Biochemist: The target is the transcriptional activator HlyU from an unclassified Anderseniella, or possibly one domain of it: MSGFFSKLFGGGGEKSAPAFETETYKGYVIEPRPKGTSGTYNIAGSIRKDGDPDGPSHDFIRADTFTSTEEAARFSIIKAKQIIDQQGDRLLK

The starting design is a 94-residue minibinder: SLRKFYKHTLDVIIEDLKDFINMIKNEEDDYNYYRRKLIEAIKNPKEKGAKKKIKYYKYNMEYHKRRVKAYKKELKEKIKFYKSIIKIFKKLLQ

Predicted starting complex, target first:
Amino acid sequence: MSGFFSKLFGGGGEKSAPAFETETYKGYVIEPRPKGTSGTYNIAGSIRKDGDPDGPSHDFIRADTFTSTEEAARFSIIKAKQIIDQQGDRLLK
Amino acid sequence: SLRKFYKHTLDVIIEDLKDFINMIKNEEDDYNYYRRKLIEAIKNPKEKGAKKKIKYYKYNMEYHKRRVKAYKKELKEKIKFYKSIIKIFKKLLQ
Repeated sequence: MSGFFSKLFGGGGEKSAPAFETETYKGYVIEPRPKGTSGTYNIAGSIRKDGDPDGPSHDFIRADTFTSTEEAARFSIIKAKQIIDQQGDRLLK
Repeated sequence: SLRKFYKHTLDVIIEDLKDFINMIKNEEDDYNYYRRKLIEAIKNPKEKGAKKKIKYYKYNMEYHKRRVKAYKKELKEKIKFYKSIIKIFKKLLQ
């Protein structure tokens, strides 16, 4: 609830994050997209099949937060790799 | 203007709900992963370490089940709160 009022009255909406480097892992492309404002960024990103940029994606967001977008992006990649390892063929179905 | 602020408020509400629902789906994915691993471990009870695997997968499956339940409860409260905000705006805009 507290983040709602901050977003409602705080001005800038969802921060346009700097482009974070994508990473390829086991045939997937990971795009980290940490989400947040004012020094509180959730781990988030998307996972697509390598070579299929218009295909389906697995989008994730976690409750974990970090104070910098760079740190959140690094851990978003770590989390994405775990998701890929755990879901395998189920990931994009 | 009040109408512009209402539109902005709706956009904030919609995005918050989308993110929260996606977070719940991600927790459900974790639950389903550990449920599948638990079933596999139970089917191979003579395998080395089977008892440890069963305990580990059951713990994690139940952990994520509790998180899903808690977040679904929180989602209901968020929706109730957002409905009350929308009701206020509708009265003001008549």

Where does it sit?

Structural biologist: The binder's long first helix runs from the target's N-terminal helix, around Phe4 and Leu8, past strand residues Lys35 and Asp59 to Arg62, and on to Gln86 and Arg90. Its second helix also meets the target's N-terminus. All structures and effects on binding here are computed, not measured. Each variant is compared with the reference, the best design so far, and its mutations carry forward only if it does better.

Biochemist: How would binding shift with glutamate in place of the binder's Asp30, which pairs with target Arg62, and lysine in place of Glu47, in a loop away from the target?

Structural biologist: It would probably hardly shift. Glu30 trades Arg62 for a salt bridge to target Lys79 and a hydrogen bond to Gln86, apparently an even exchange. Lys47 makes no contact.

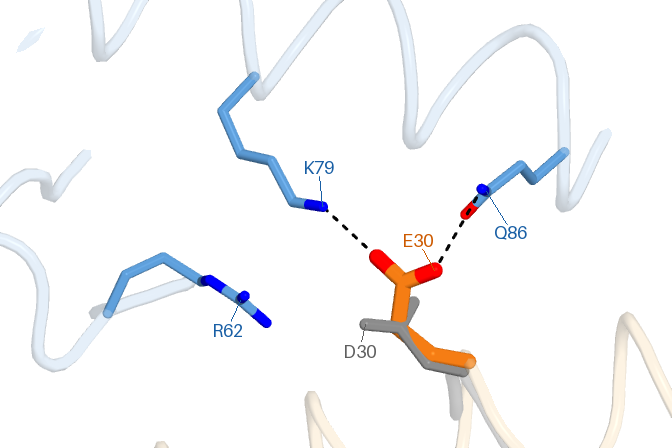
Glutamate in place of Asp30 near target Arg62, Lys79 and Gln86, with the old side chain gray, the new one orange and target residues blue. Throughout, dashed lines are the polar contacts of just the one model drawn; the text goes by what most predictions agree on, which may be fewer bonds.

Biochemist: Binder Asn22, in the first helix, hydrogen-bonds to the target's Asp59 backbone and rests on Ile61, while Lys18 has no steady partner. Are leucine in place of Asn22 and serine in place of Lys18 a gain or a loss?

Structural biologist: A large predicted gain, making this the reference. Leu22 lies against target Asp59, Phe60 and Ile61, and binder Asn26 takes over the backbone hydrogen bond. Leucine plausibly covers this nonpolar stretch better, though Ser18, which touches nothing, may contribute.

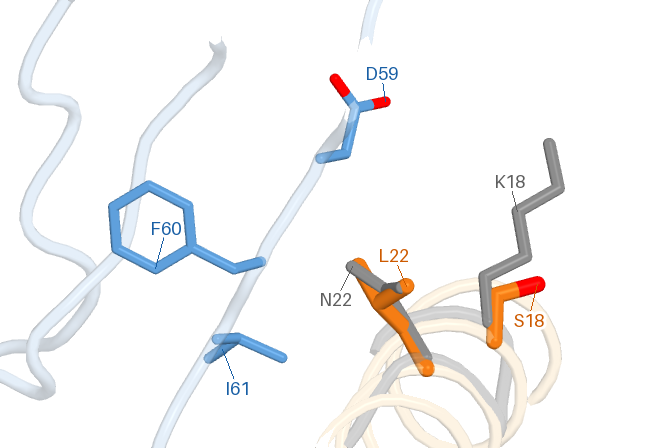
Leucine in place of Asn22 and serine in place of Lys18, with target Asp59, Phe60 and Ile61.

Biochemist: What is your view of lysine in place of the binder's noncontacting loop residue Pro45, with glutamate in place of second-helix Tyr71, which grazes target Ala63?

Structural biologist: A wash, by the prediction. Neither new residue reaches the target, though binder Tyr34 gains a hydrogen bond to target Gln86. The Ala63 contact seems dispensable.

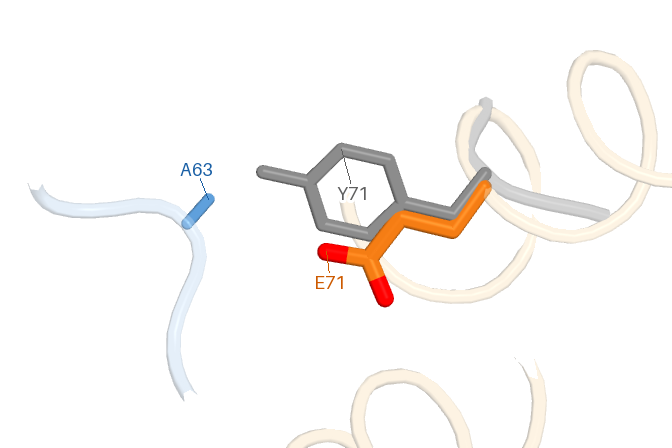
Glutamate in place of Tyr71, with target Ala63.

Biochemist: Binder Glu15 forms a salt bridge with target Lys35, and Lys78 brushes target Met1. How would binding respond to tyrosine in place of each?

Structural biologist: It would likely weaken. Tyr78 settles against target Met1 and Phe5, but Tyr15 has no partner. Binder Phe5 and His8 release target Leu8, while binder Asp19, Phe20 and Met23 meet target Phe4. The lost bridge or this rearrangement could be responsible.

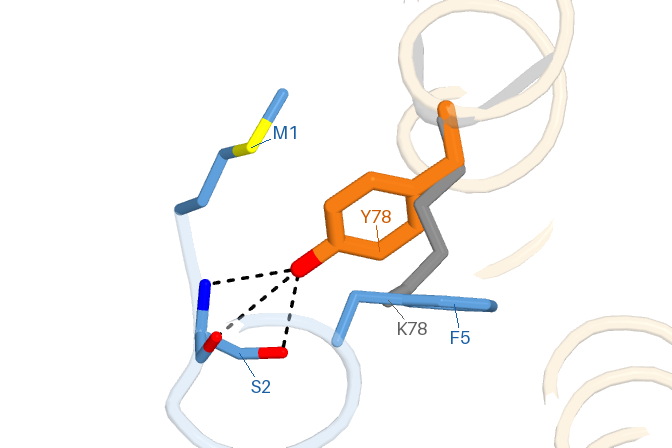
Tyrosine in place of Lys78, with the old binder overlaid on the new pose, beside target Met1, Ser2 and Phe5.

Biochemist: In the binder's second helix, His64 just reaches target Arg62, and Val68 contacts no target residue. Would serine in place of His64 and isoleucine in place of Val68 be a gain or a loss?

Structural biologist: A predicted gain, and the new reference. Neither new residue touches the target steadily, so the contacts don't explain it, and I can't divide the credit.

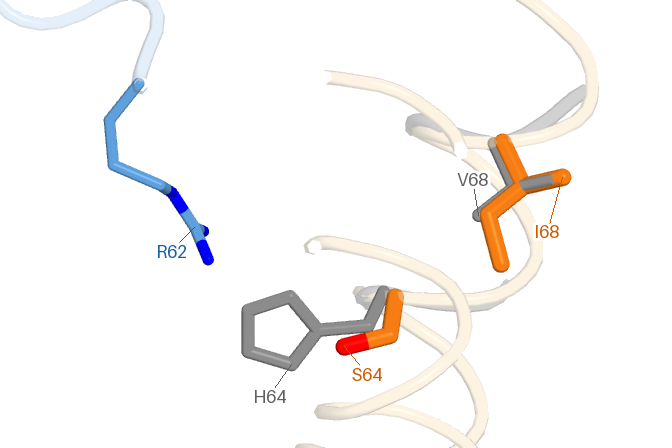
Serine in place of His64 and isoleucine in place of Val68, with target Arg62.

Biochemist: Binder His8 rests on target Leu8 and hydrogen-bonds to its backbone. How do you judge arginine in place of His8, with lysine in place of Asn44, a loop residue off the interface?

Structural biologist: Seemingly neither gain nor loss in the model. Arg8 keeps both interactions, so it appears an adequate substitute as a hydrogen-bond donor. Lys44 stays clear of the target.

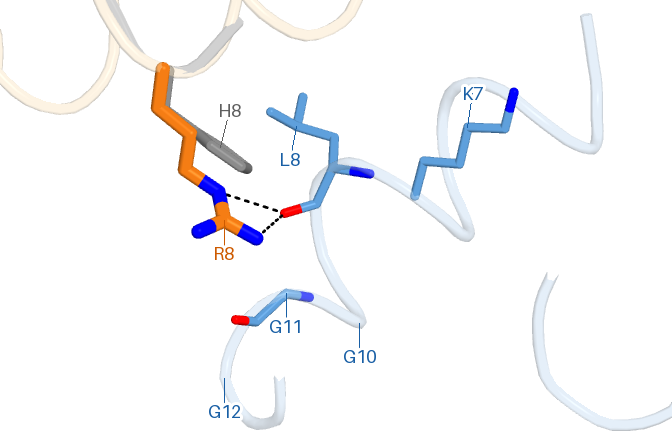
Arginine in place of His8, with target Lys7, Leu8 and Gly10 to Gly12.

Biochemist: How would binding shift with arginine in place of that same His8, plus glutamate in place of Asp30, the partner of target Arg62?

Structural biologist: It would probably stay level. Arg8 holds target Leu8 as before, and Glu30 now bridges both Arg62 and Lys79. Binder Glu15 loses its packing against target Lys35. An extra exposed salt bridge may be worth little, since water competes for the charges.

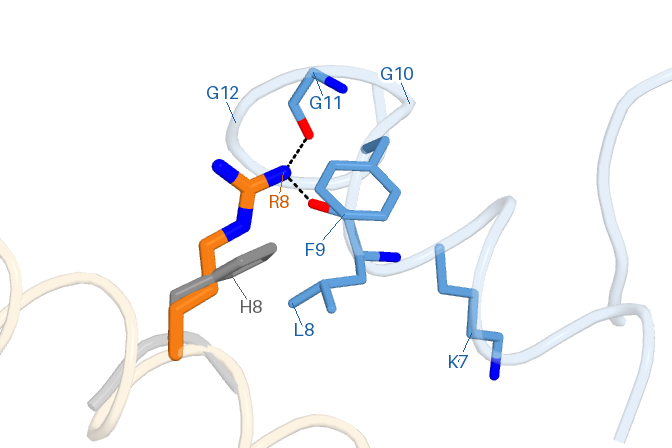
Arginine in place of His8, with target residues Lys7 through Gly12.

Biochemist: Binder Met23 lies across target Ile61, Arg62 and Ala63, whereas Met61 is off the interface. Gain or loss for isoleucine in place of Met23 and lysine in place of Met61?

Structural biologist: A predicted loss. Ile23 misses Ala63, and binder Asn26 loses its bond to target Asp59, although binder Asp30 picks up Lys79. A shorter, branched side chain may fit less well than flexible methionine. Lys61 touches nothing but could act through the binder's fold.

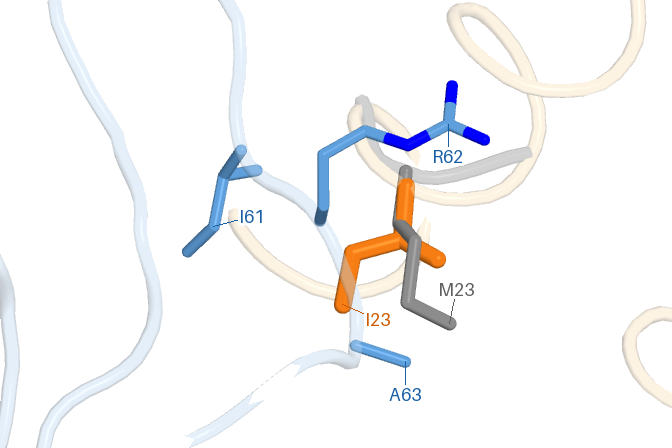
Isoleucine in place of Met23, with target Ile61, Arg62 and Ala63.

Biochemist: And your view of arginine in place of His8, the contact to target Leu8, paired with glutamine in place of the binder's noncontacting Glu62?

Structural biologist: Computationally, a wash. Arg8 keeps the backbone hydrogen bond without the packing, and Gln62 finds no partner. That bond is the common feature of both side chains at position 8.

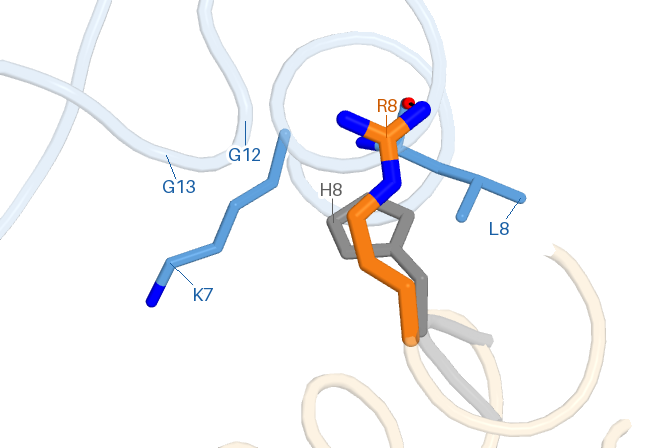
Arginine in place of His8, with target Lys7, Leu8, Gly12 and Gly13.

Biochemist: Binder Glu27 pairs with target Arg62, and Glu77 skims target Met1. What happens with tyrosine in place of Glu27 and glutamine in place of Glu77?

Structural biologist: Binding would likely weaken. Tyr27 leans on Arg62 without a salt bridge, and Gln77 leaves Met1. I suspect the arginine prefers an opposite charge, though both mutations remove an acid.

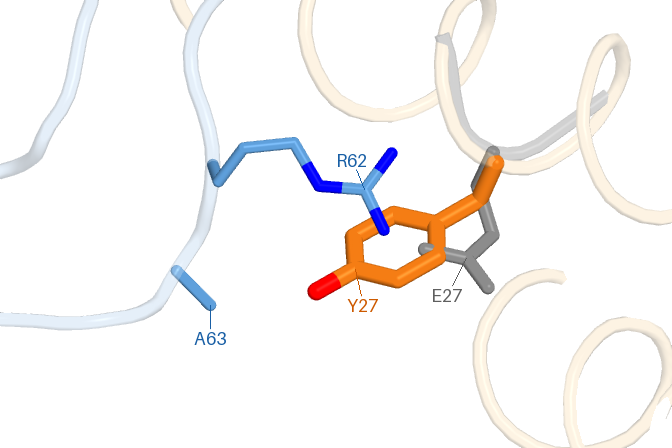
Tyrosine in place of Glu27, with target Arg62 and Ala63.

Biochemist: Binder Arg36 lies against target Arg90 despite their like charges. Would lysine in place of Arg36, with leucine in place of Glu15, the partner of target Lys35, be a gain or a loss?

Structural biologist: A large predicted loss. Neither new residue holds the target, and a new bridge from binder Asp30 to target Lys79 doesn't compensate. Both variants lacking Glu15 suggest that Lys35 wants an acid. Arginines can also stack their flat ends, which lysine cannot, so either mutation could matter.

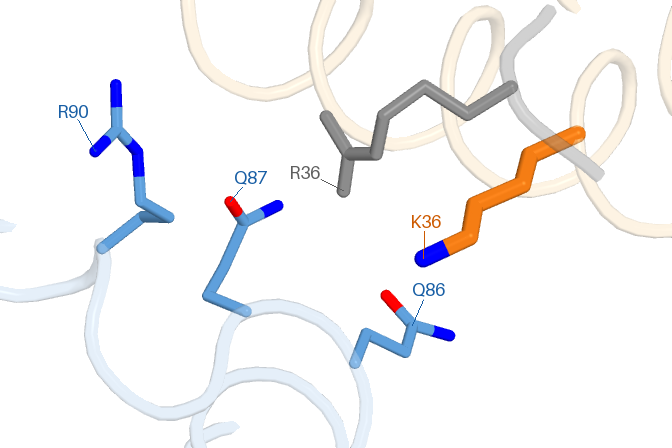
Lysine in place of Arg36, with target Gln86, Gln87 and Arg90.

Biochemist: Binder Leu22 covers target Asp59 to Ile61, and Ser64 is free. How do you judge restoring asparagine in place of Leu22 and histidine in place of Ser64?

Structural biologist: Seemingly a large loss in predicted binding. Asn22 gives up Phe60 and reclaims the Asp59 backbone from binder Asn26. His64 grazes target Arg62, and binder Asp30 gains Lys79. Poorer nonpolar cover is my likeliest explanation.

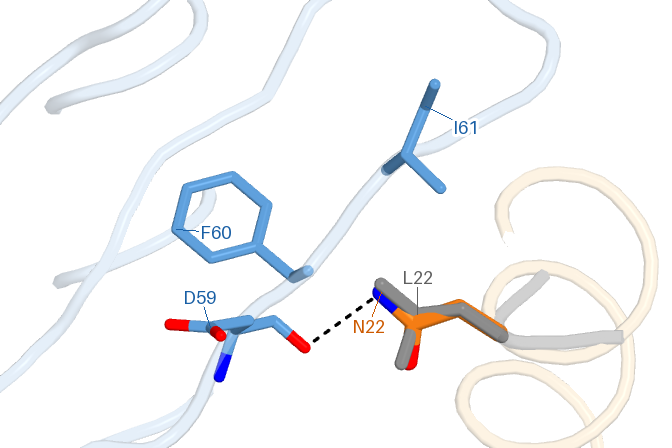
Asparagine in place of Leu22, with target Asp59, Phe60 and Ile61.

Biochemist: How would binding shift if asparagine in place of that strand-covering Leu22 came instead with valine in place of the noncontacting Ile68?

Structural biologist: It would probably weaken sharply. Asn22 again loses target Phe60 and displaces binder Asn26 from Asp59, while Val68 touches nothing. Similar results with different companion mutations point toward position 22, without isolating it.

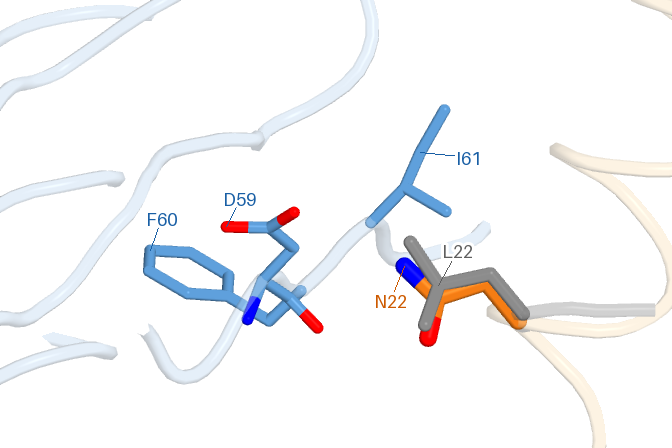
Asparagine in place of Leu22, beside target Asp59, Phe60 and Ile61.

Biochemist: Binder Asn26 bonds to the backbone of target Asp59 and Ile61 and touches Phe60, while Tyr82 rests on target Phe4. Gain or loss for glutamate in place of Asn26 and phenylalanine in place of Tyr82?

Structural biologist: A large computed loss. Phe82 keeps Phe4, and binder Lys78 meets target Met1. Glu26 lies against Phe60 and Arg62 but swaps the backbone bonds for one to His58. An amide both donates and accepts hydrogen bonds, suiting a strand edge, whereas a carboxylate only accepts. That is the probable cause.

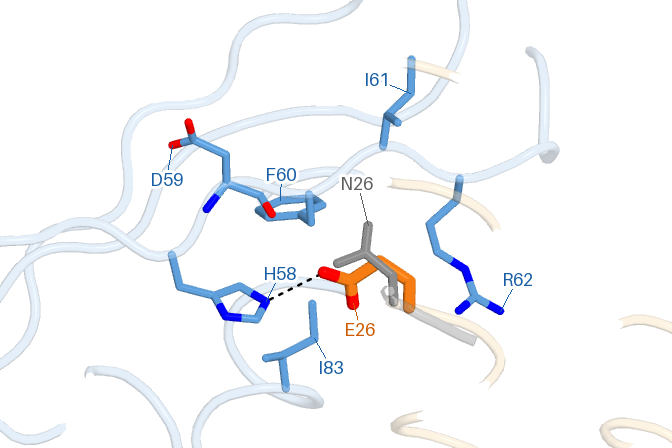
Glutamate in place of Asn26, with target His58 through Arg62 and Ile83.

Biochemist: Binder Phe5 contacts target Leu8 and Phe9, and Asp19 touches target Ile61 and pairs with Lys35. Your view of methionine in place of Phe5 and glutamate in place of Asp19?

Structural biologist: A loss, the model suggests. Met5 has no steady contact. Glu19 bridges target Lys7 and Lys35 but leaves Ile61, and binder Glu15 stops packing against Lys35. Added charge pairing apparently cannot replace the lost packing.

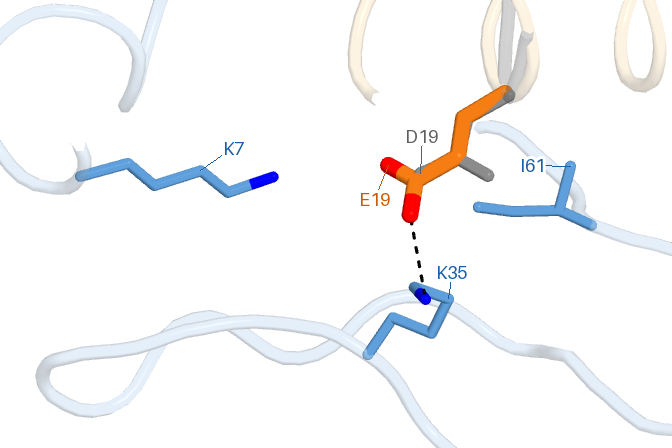
Glutamate in place of Asp19, with target Lys7, Lys35 and Ile61.

Biochemist: Binder Phe81 sits against target Met1, Phe4 and Phe5. How would binding respond to isoleucine in place of Phe81, with tyrosine in place of Met23, which spans target Ile61 to Ala63?

Structural biologist: It would likely weaken greatly, but the model cannot place this binder reliably, so the new contacts are unknown. Tyrosine might crowd the strand, or isoleucine might underfill the aromatic patch.

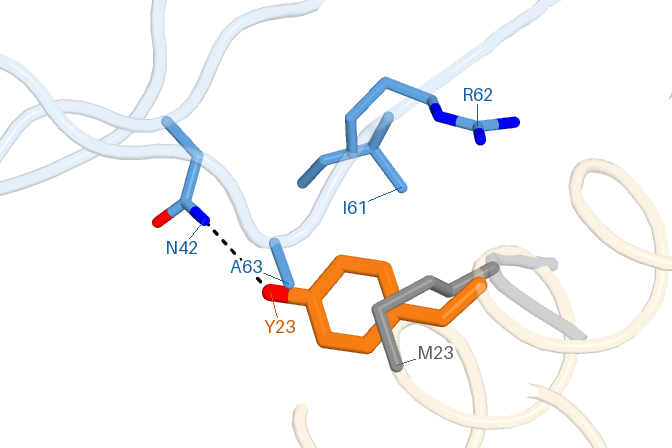
Tyrosine in place of Met23, with target Asn42, Ile61, Arg62 and Ala63.

Biochemist: Would tyrosine in place of that same Phe81, with glycine in place of Arg36, the neighbour of target Arg90, be a gain or a loss?

Structural biologist: A predicted loss. Tyr81 keeps only target Phe4, and Gly36 touches nothing, although binder Asp30 gains Lys79. A hydroxyl may suit this nonpolar patch poorly, and glycine both removes a contact and tends to loosen helices.

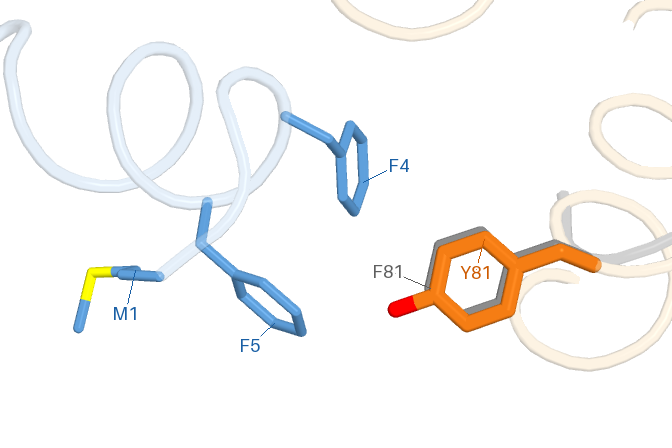
Tyrosine in place of Phe81, with target Met1, Phe4 and Phe5.

Biochemist: How do you judge arginine in place of Leu22, on target Asp59 to Ile61, with lysine in place of Arg36, beside target Arg90?

Structural biologist: Seemingly a large loss in computed binding. Arg22 covers the same residues, but binder Asn26 loses its bond to Asp59. Lys36 leaves Arg90, while binder Asp30 gains Lys79. Like asparagine, arginine may be too polar here, though losing Arg36 could also count.

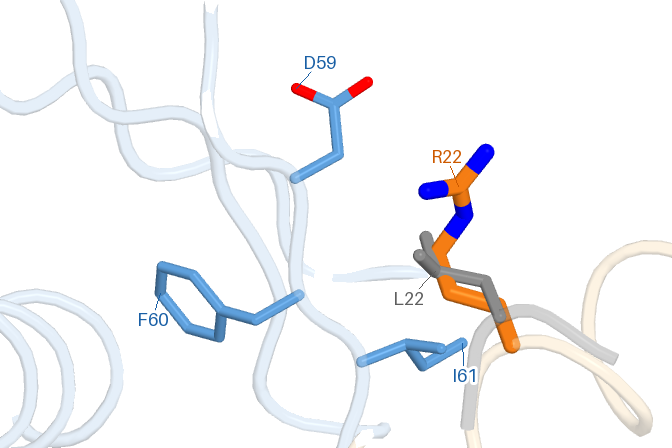
Arginine in place of Leu22, with target Asp59, Phe60 and Ile61.

Biochemist: Which design comes out best overall?

Structural biologist: The one combining Ser18, Leu22, Ser64 and Ile68. It has a confidently modelled interface and is predicted to bind far better than the start: SLRKFYKHTLDVIIEDLSDFILMIKNEEDDYNYYRRKLIEAIKNPKEKGAKKKIKYYKYNMEYSKRRIKAYKKELKEKIKFYKSIIKIFKKLLQ

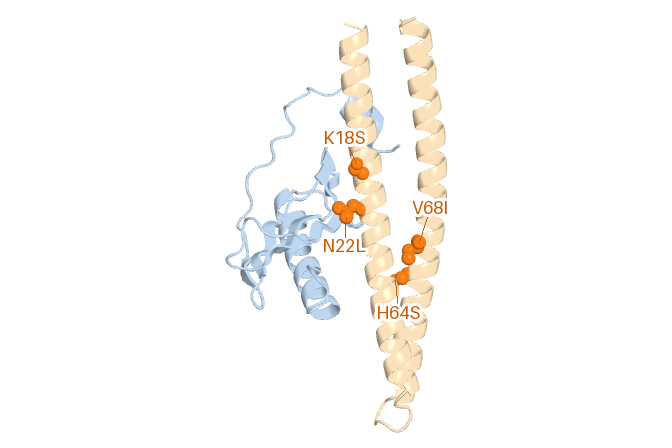
The final complex, with the target pale blue, the binder pale orange and side chains differing from the start as orange spheres.

Biochemist: So what does this target want from a binder?

Structural biologist: Mutations came in pairs, so individual preferences are inferences. Along the target's Asp59 to Ala63 stretch, the predictions favor nonpolar leucine at binder position 22, flexible methionine at 23 and asparagine at 26 to bond with the backbone. On the target's N-terminal helix, they favor phenylalanine at binder positions 5 and 81, with histidine or arginine at 8 as a donor.

They also favor acids at binder positions 15 and 19 for target Lys35, and at 27 and 30 for target Arg62, plus arginine at 36 beside target Arg90. Ser64 with Ile68 is favored for reasons the contacts leave open. They argue against polar residues at 22, a carboxylate at 26, uncharged replacements at 15 or 27, and giving up close packing for extra salt bridges.